Student: The target is an ATPase AAA-type core domain-containing protein from unclassified Euryarchaeota.

Target sequence: MLHLIDDWMGHERIKIGGEQEIMLRLFLLAIRYPDTLLFDSLDEVLVNDIRRLSAYLHFSSHTYTIWDDDTRRGLAKLGFEIPDTKNADPFIYGAYVGTIELIKDLAPFTCFLEHDVPRQRLFQAALAAYGRE

Starting antibody Fv: VH: EVQLQQSGPELVKPGASVKISCKASGYDFNFVIMHWVKQSHGKSLEWVGYTLAFFNKAGYNQKFKSKATLTLDNSSRTAYMELRSLTSEDSAVYYCVRSDVSQSGSGLEYWGQGTTLTVSS VL: DIKMTQSPSSMYASLGERVTITCKASQGVGIFFSWFQQKPGKSPKTLIYRASKLDDGVPSRFSGSGSGQDYSLTISSLEYEDMGIYYCLQTLSKTRTFGAGTKLELK

Tutor: The structures and binding effects are predictions, not measurements, and may be mistaken.

Student: Numbering each chain sequentially, what happens with VL K94R and R96Y?

Tutor: The pair is predicted to weaken binding, so the starting Fv remains the working design. VL Lys94 and Arg96 form salt bridges with target Asp40 and Asp35, respectively, and Arg96 hydrogen-bonds to target Thr36. Tyrosine cannot supply that positive charge, a plausible cost, but the new design has no reliable pose to explain the result.

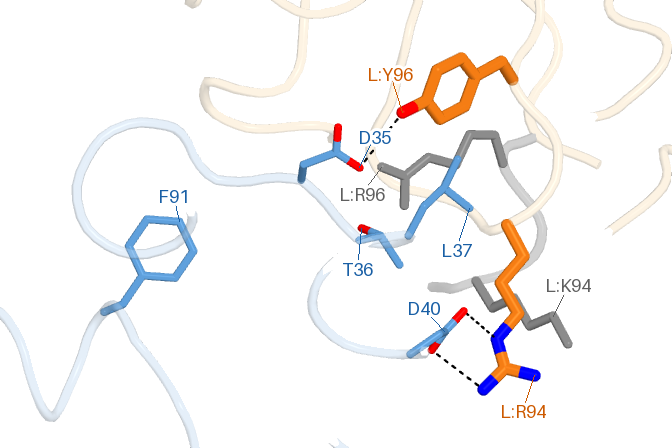
VL K94R and R96Y near target Asp35, Thr36 and Asp40, with old side chains gray, new ones orange and target residues blue. Only one of the repeated predictions is pictured each time, with dashes for its possible hydrogen bonds; the discussion ignores those that don't recur across predictions.

Student: What about VH S102T with VL F32Y?

Tutor: This is expected to be a stronger binder and becomes the working design. VL Phe32 rests against target Pro34; tyrosine also reaches Thr36, Gly94 and Gly98, hydrogen-bonding to the Gly94 backbone. Glycines leave a helix backbone exposed, which may suit a ring tipped with a hydroxyl. VH Thr102 settles against target Ala30, which serine only grazes. Either substitution could contribute.

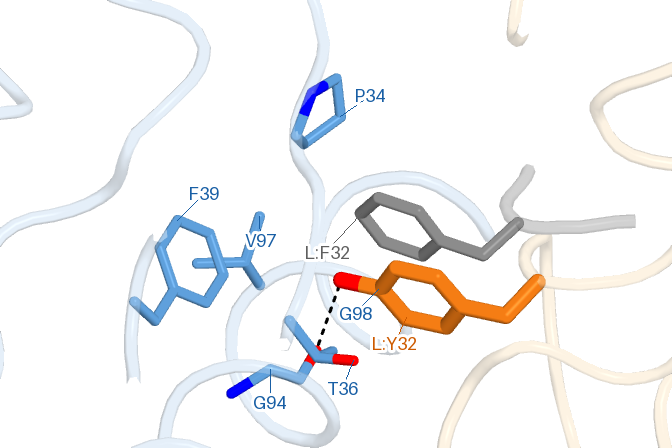
VL F32Y beside target Pro34, Thr36, Gly94 and Gly98.

Student: And VH G105I with VL Y32H?

Tutor: Together they are predicted to weaken binding. VH Ile105 gains contact with target Tyr33, but VL His32 retains only target Pro34, giving up the hydrogen bond and both glycines. The smaller ring seems unable to span that surface, though the isoleucine may share the blame.

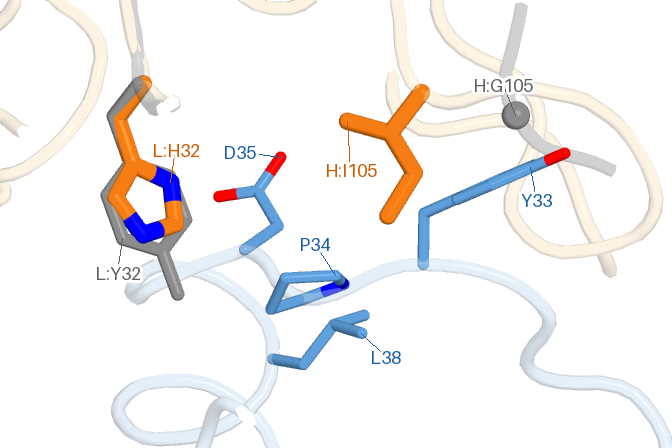
VL Y32H and VH G105I near target Tyr33 and Pro34, with the old binder laid onto the new pose.

Student: How do VH F55L and VL G30A fare?

Tutor: They are predicted to strengthen binding, and both enter the working design. VL Ala30 adds a methyl against target Gly98. VH Leu55 keeps target Ser41 but loses phenylalanine's contacts with Phe27, Leu42 and Val45. Meanwhile VH Leu52 meets target Phe27, and VH Tyr50 hydrogen-bonds to target Asp40, whose salt bridge passes from VH Lys57 to VL Lys94. Perhaps the smaller side chain lets its neighbors sit better.

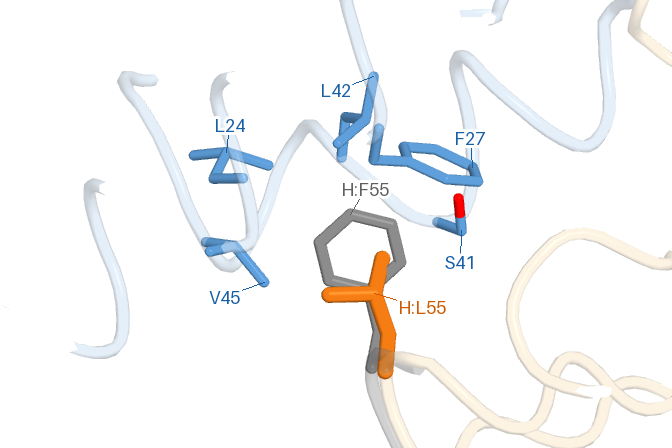
VH F55L near target Phe27, Ser41, Leu42 and Val45.

Student: What do VH V101F and S104E do?

Tutor: They give what is expected to be a stronger binder, which takes over as the working design. At VH 101, in CDR-H3, phenylalanine keeps valine's contact with target Leu38 and backbone hydrogen bond to Arg32, while adding Phe27, Ala30 and Ile31. The ring plausibly fills this hydrophobic patch better. VH Glu104 also leans on target Tyr33, which serine hardly reaches, so the credit cannot be assigned.

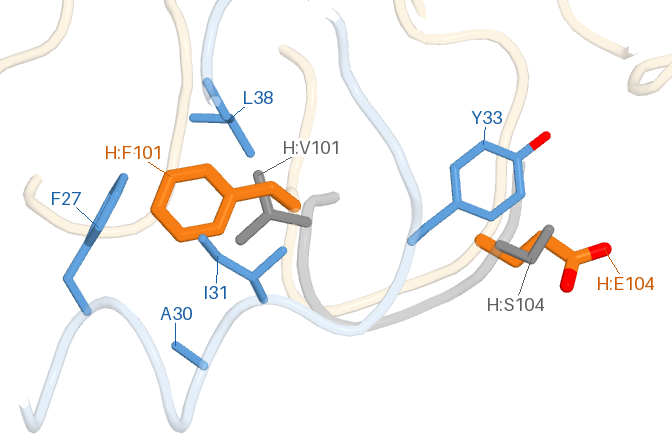
VH V101F and S104E among target Phe27, Ala30, Ile31, Tyr33 and Leu38.

Student: What about VH N30L and V32A?

Tutor: Predicted binding is essentially unchanged, and the working design stays. Neither CDR-H1 position makes a lasting target contact before or after. Lying in a binding loop does not guarantee a place at the interface.

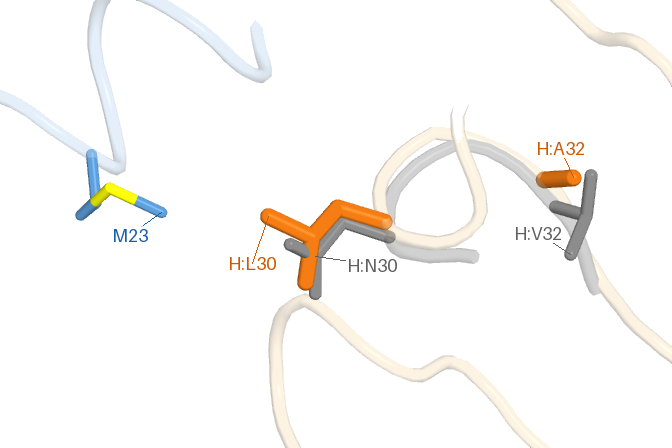
VH N30L and V32A, shown with target Met23.

Student: And VH L52F with VL R96N?

Tutor: That design is expected to be a much weaker binder. VH Phe52 keeps leucine's contacts with target Phe27 and Leu38 and adds Ser41. VL Asn96, however, loses arginine's salt bridge to target Asp35, hydrogen bond to Thr36 and contact with Leu37. Being short and neutral, asparagine is the likelier cause.

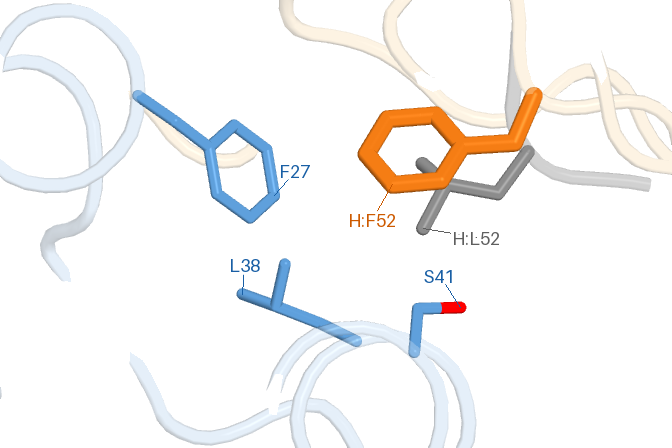
VH L52F beside target Phe27, Leu38 and Ser41.

Student: What happens with VH I33Y and VL I31W?

Tutor: These are predicted to weaken binding sharply. VH Tyr33 extends from target Leu38 to Phe27, Leu37 and Ser41, hydrogen-bonding to the serine. VL Trp31 hydrogen-bonds to the backbone of target Gly98 but gives up Leu102. Elsewhere, VH Leu52, Leu55 and Phe101 each lose a hydrophobic partner. The larger rings may displace their neighbors, although the contacts alone do not explain so large a drop.

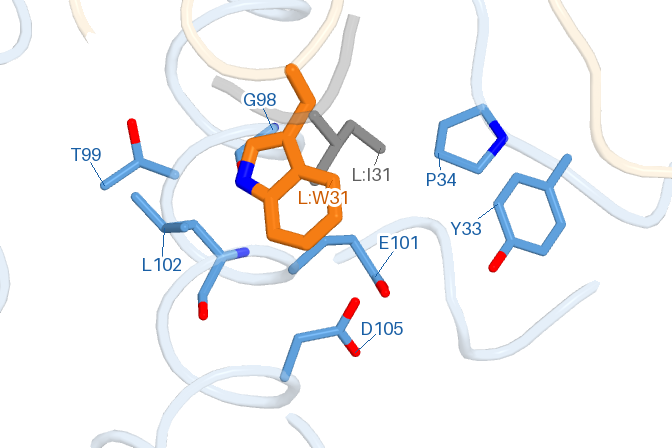
VL I31W near target Gly98, Glu101 and Leu102.

Student: How about VH S99D with VL R50K?

Tutor: A much weaker binder is expected. VH Asp99 puts a negative charge near target Asp35, which serine merely brushes. VL Arg50 forms salt bridges with target Glu101 and Asp105, whereas lysine makes neither and only skims Tyr33. Both repulsion and lost attraction probably matter. Lysine keeps the charge but lacks arginine's reach and broad hydrogen-bonding tip.

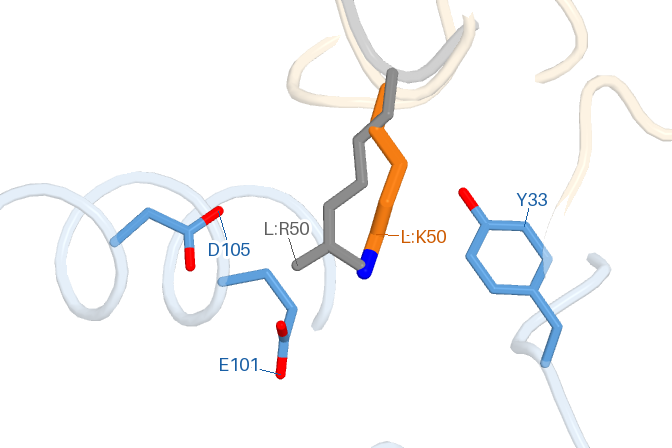
VL R50K with target Tyr33, Glu101 and Asp105.

Student: And VL A30L with K94F?

Tutor: The combination is predicted to weaken binding. VL Leu30 keeps target Gly98 and adds Leu102. VL Phe94 trades target Phe91 for Leu37 and Asp40, placing a nonpolar ring beside an acid that lysine pairs with in some models. Several VH contacts also rearrange, so the added bulk may disturb the overall fit.

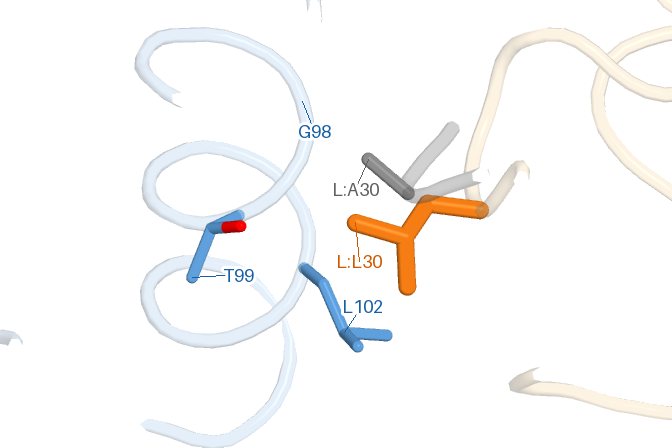
VL A30L beside target Gly98, Thr99 and Leu102.

Student: What do VH L55R and VL Y32S do?

Tutor: They are predicted to weaken binding greatly. VL Ser32 loses tyrosine's contacts with target Pro34, Thr36, Gly94 and Gly98, including the hydrogen bond. A hydroxyl apparently needs the ring to carry it there. VH Arg55 hydrogen-bonds to the backbone of target Ser41 but leaves Phe27. The pose shifts too, suggesting that one or both original residues help position the antibody.

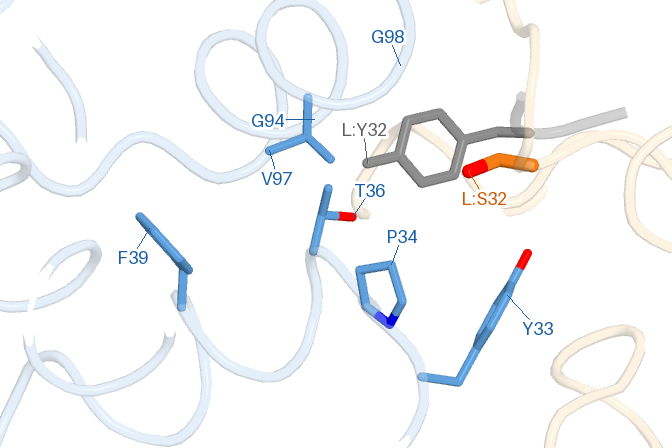
VL Y32S near target Tyr33, Pro34, Thr36, Gly94 and Gly98.

Student: What about VH L52I with VL A30Y?

Tutor: This is expected to be a weaker binder. Isoleucine branches closer to the backbone than leucine, and at VH 52 it loses target Phe27 and scarcely reaches Leu38. VL Tyr30 spreads from target Gly98 onto Ala95 and Thr99, but neighboring VL Ile31 loses target Leu102. Either change in shape could spoil the fit.

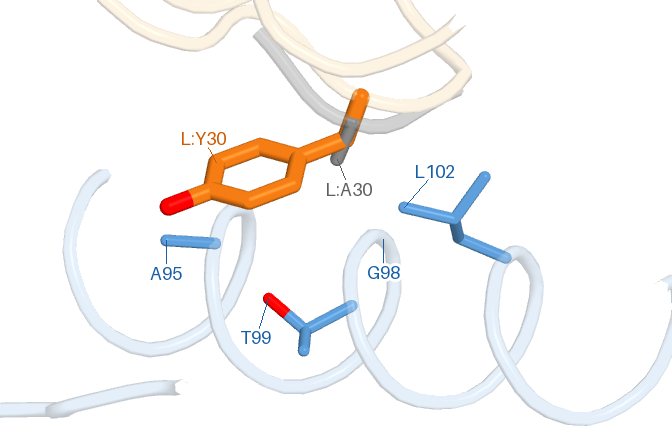
VL A30Y against target Ala95, Gly98, Thr99 and Leu102.

Student: How do VH Y50H and F54Y fare?

Tutor: They leave predicted binding about level and are not carried forward. VH His50 touches target Leu37 as tyrosine does, so a smaller ring seems acceptable. VH Tyr54 keeps target Met23 but loses Phe27, and its hydroxyl finds no hydrogen-bond partner on the target.

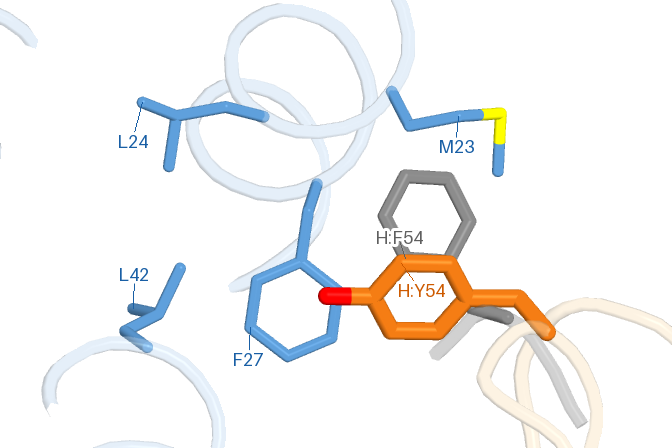
VH F54Y near target Met23 and Phe27.

Student: And VH Y50K with F54Y?

Tutor: Here the expectation is a far weaker binder than the working design. Since F54Y is tolerated alongside histidine, the difference points to VH Lys50. A charged, flexible chain may be a poor replacement for a ring against target Leu37, but the pose is too uncertain to show that.

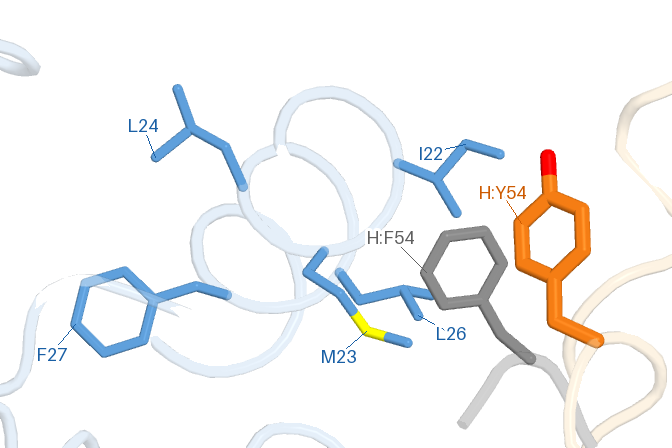
VH F54Y, shown with target Met23, Leu26 and Phe27.

Student: What happens with VH K57N and VL R96Y?

Tutor: The pair is predicted to weaken binding substantially. VH Asn57 loses lysine's salt bridge to target Glu44. VL Tyr96 still touches target Leu37 but loses the bonds to Asp35 and Thr36. Both remove positive charge facing acidic residues, probably a cost that a regained bridge from VL Lys94 to target Asp40 cannot cover.

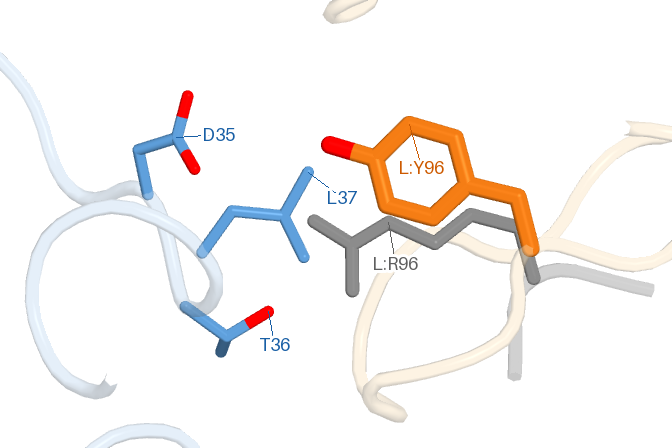
VL R96Y beside target Asp35, Thr36 and Leu37.

Student: What about VH Y50V with F101I?

Tutor: A weaker binder is expected. VH Val50 still meets target Leu37. VH Ile101 keeps target Ala30, Leu38 and the backbone bond to Arg32, but loses Phe27 and Ile31. VH Leu52 and Leu55 also lose target Phe27. The hydrophobic cluster appears to loosen, though either substitution could be responsible.

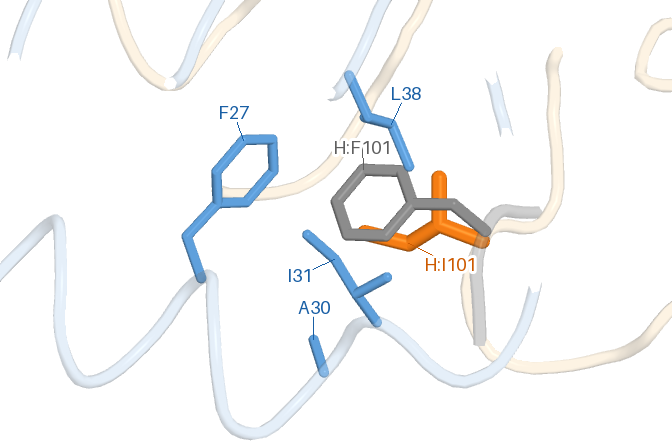
VH F101I among target Phe27, Ala30, Ile31 and Leu38.

Student: Which design is best overall?

Tutor: The one carrying VH F55L, V101F, S102T and S104E with VL G30A and F32Y. It is expected to be a much stronger binder than the starting Fv, with moderate confidence in its modelled interface.

Its sequence: VH: EVQLQQSGPELVKPGASVKISCKASGYDFNFVIMHWVKQSHGKSLEWVGYTLAFLNKAGYNQKFKSKATLTLDNSSRTAYMELRSLTSEDSAVYYCVRSDFTQEGSGLEYWGQGTTLTVSS VL: DIKMTQSPSSMYASLGERVTITCKASQGVAIYFSWFQQKPGKSPKTLIYRASKLDDGVPSRFSGSGSGQDYSLTISSLEYEDMGIYYCLQTLSKTRTFGAGTKLELK

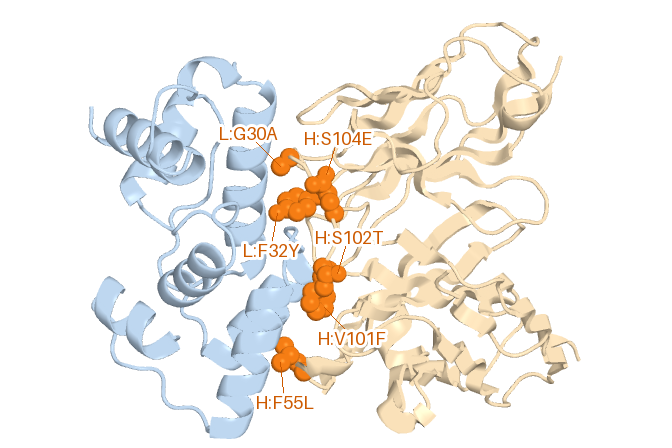
The final complex, with the target pale blue, the binder pale orange and side chains that differ from the start as orange spheres.

Student: What does this target want from a binder?

Tutor: The predictions favor hydrophobic cover for target Phe27, Ala30, Ile31 and Leu38, supplied by VH Phe101, Leu52 and Leu55, and a ring at VH 50 against target Leu37. They favor tyrosine at VL 32, spanning target Pro34 to Gly94, with small Ala30 and aliphatic Ile31 of VL beside target Gly98.

They also favor positive charges facing the acids: VL Arg96 at target Asp35, VL Arg50 at target Glu101 and Asp105, and VH Lys57 at target Glu44. Every design replacing Arg96 is predicted to bind more weakly.

Because substitutions come in pairs, most of these preferences are inferences. The predictions argue against removing those charges, placing an acid near target Asp35, putting lysine at VH 50, shrinking VL Tyr32, or adding bulk that gains contacts at its neighbors' expense.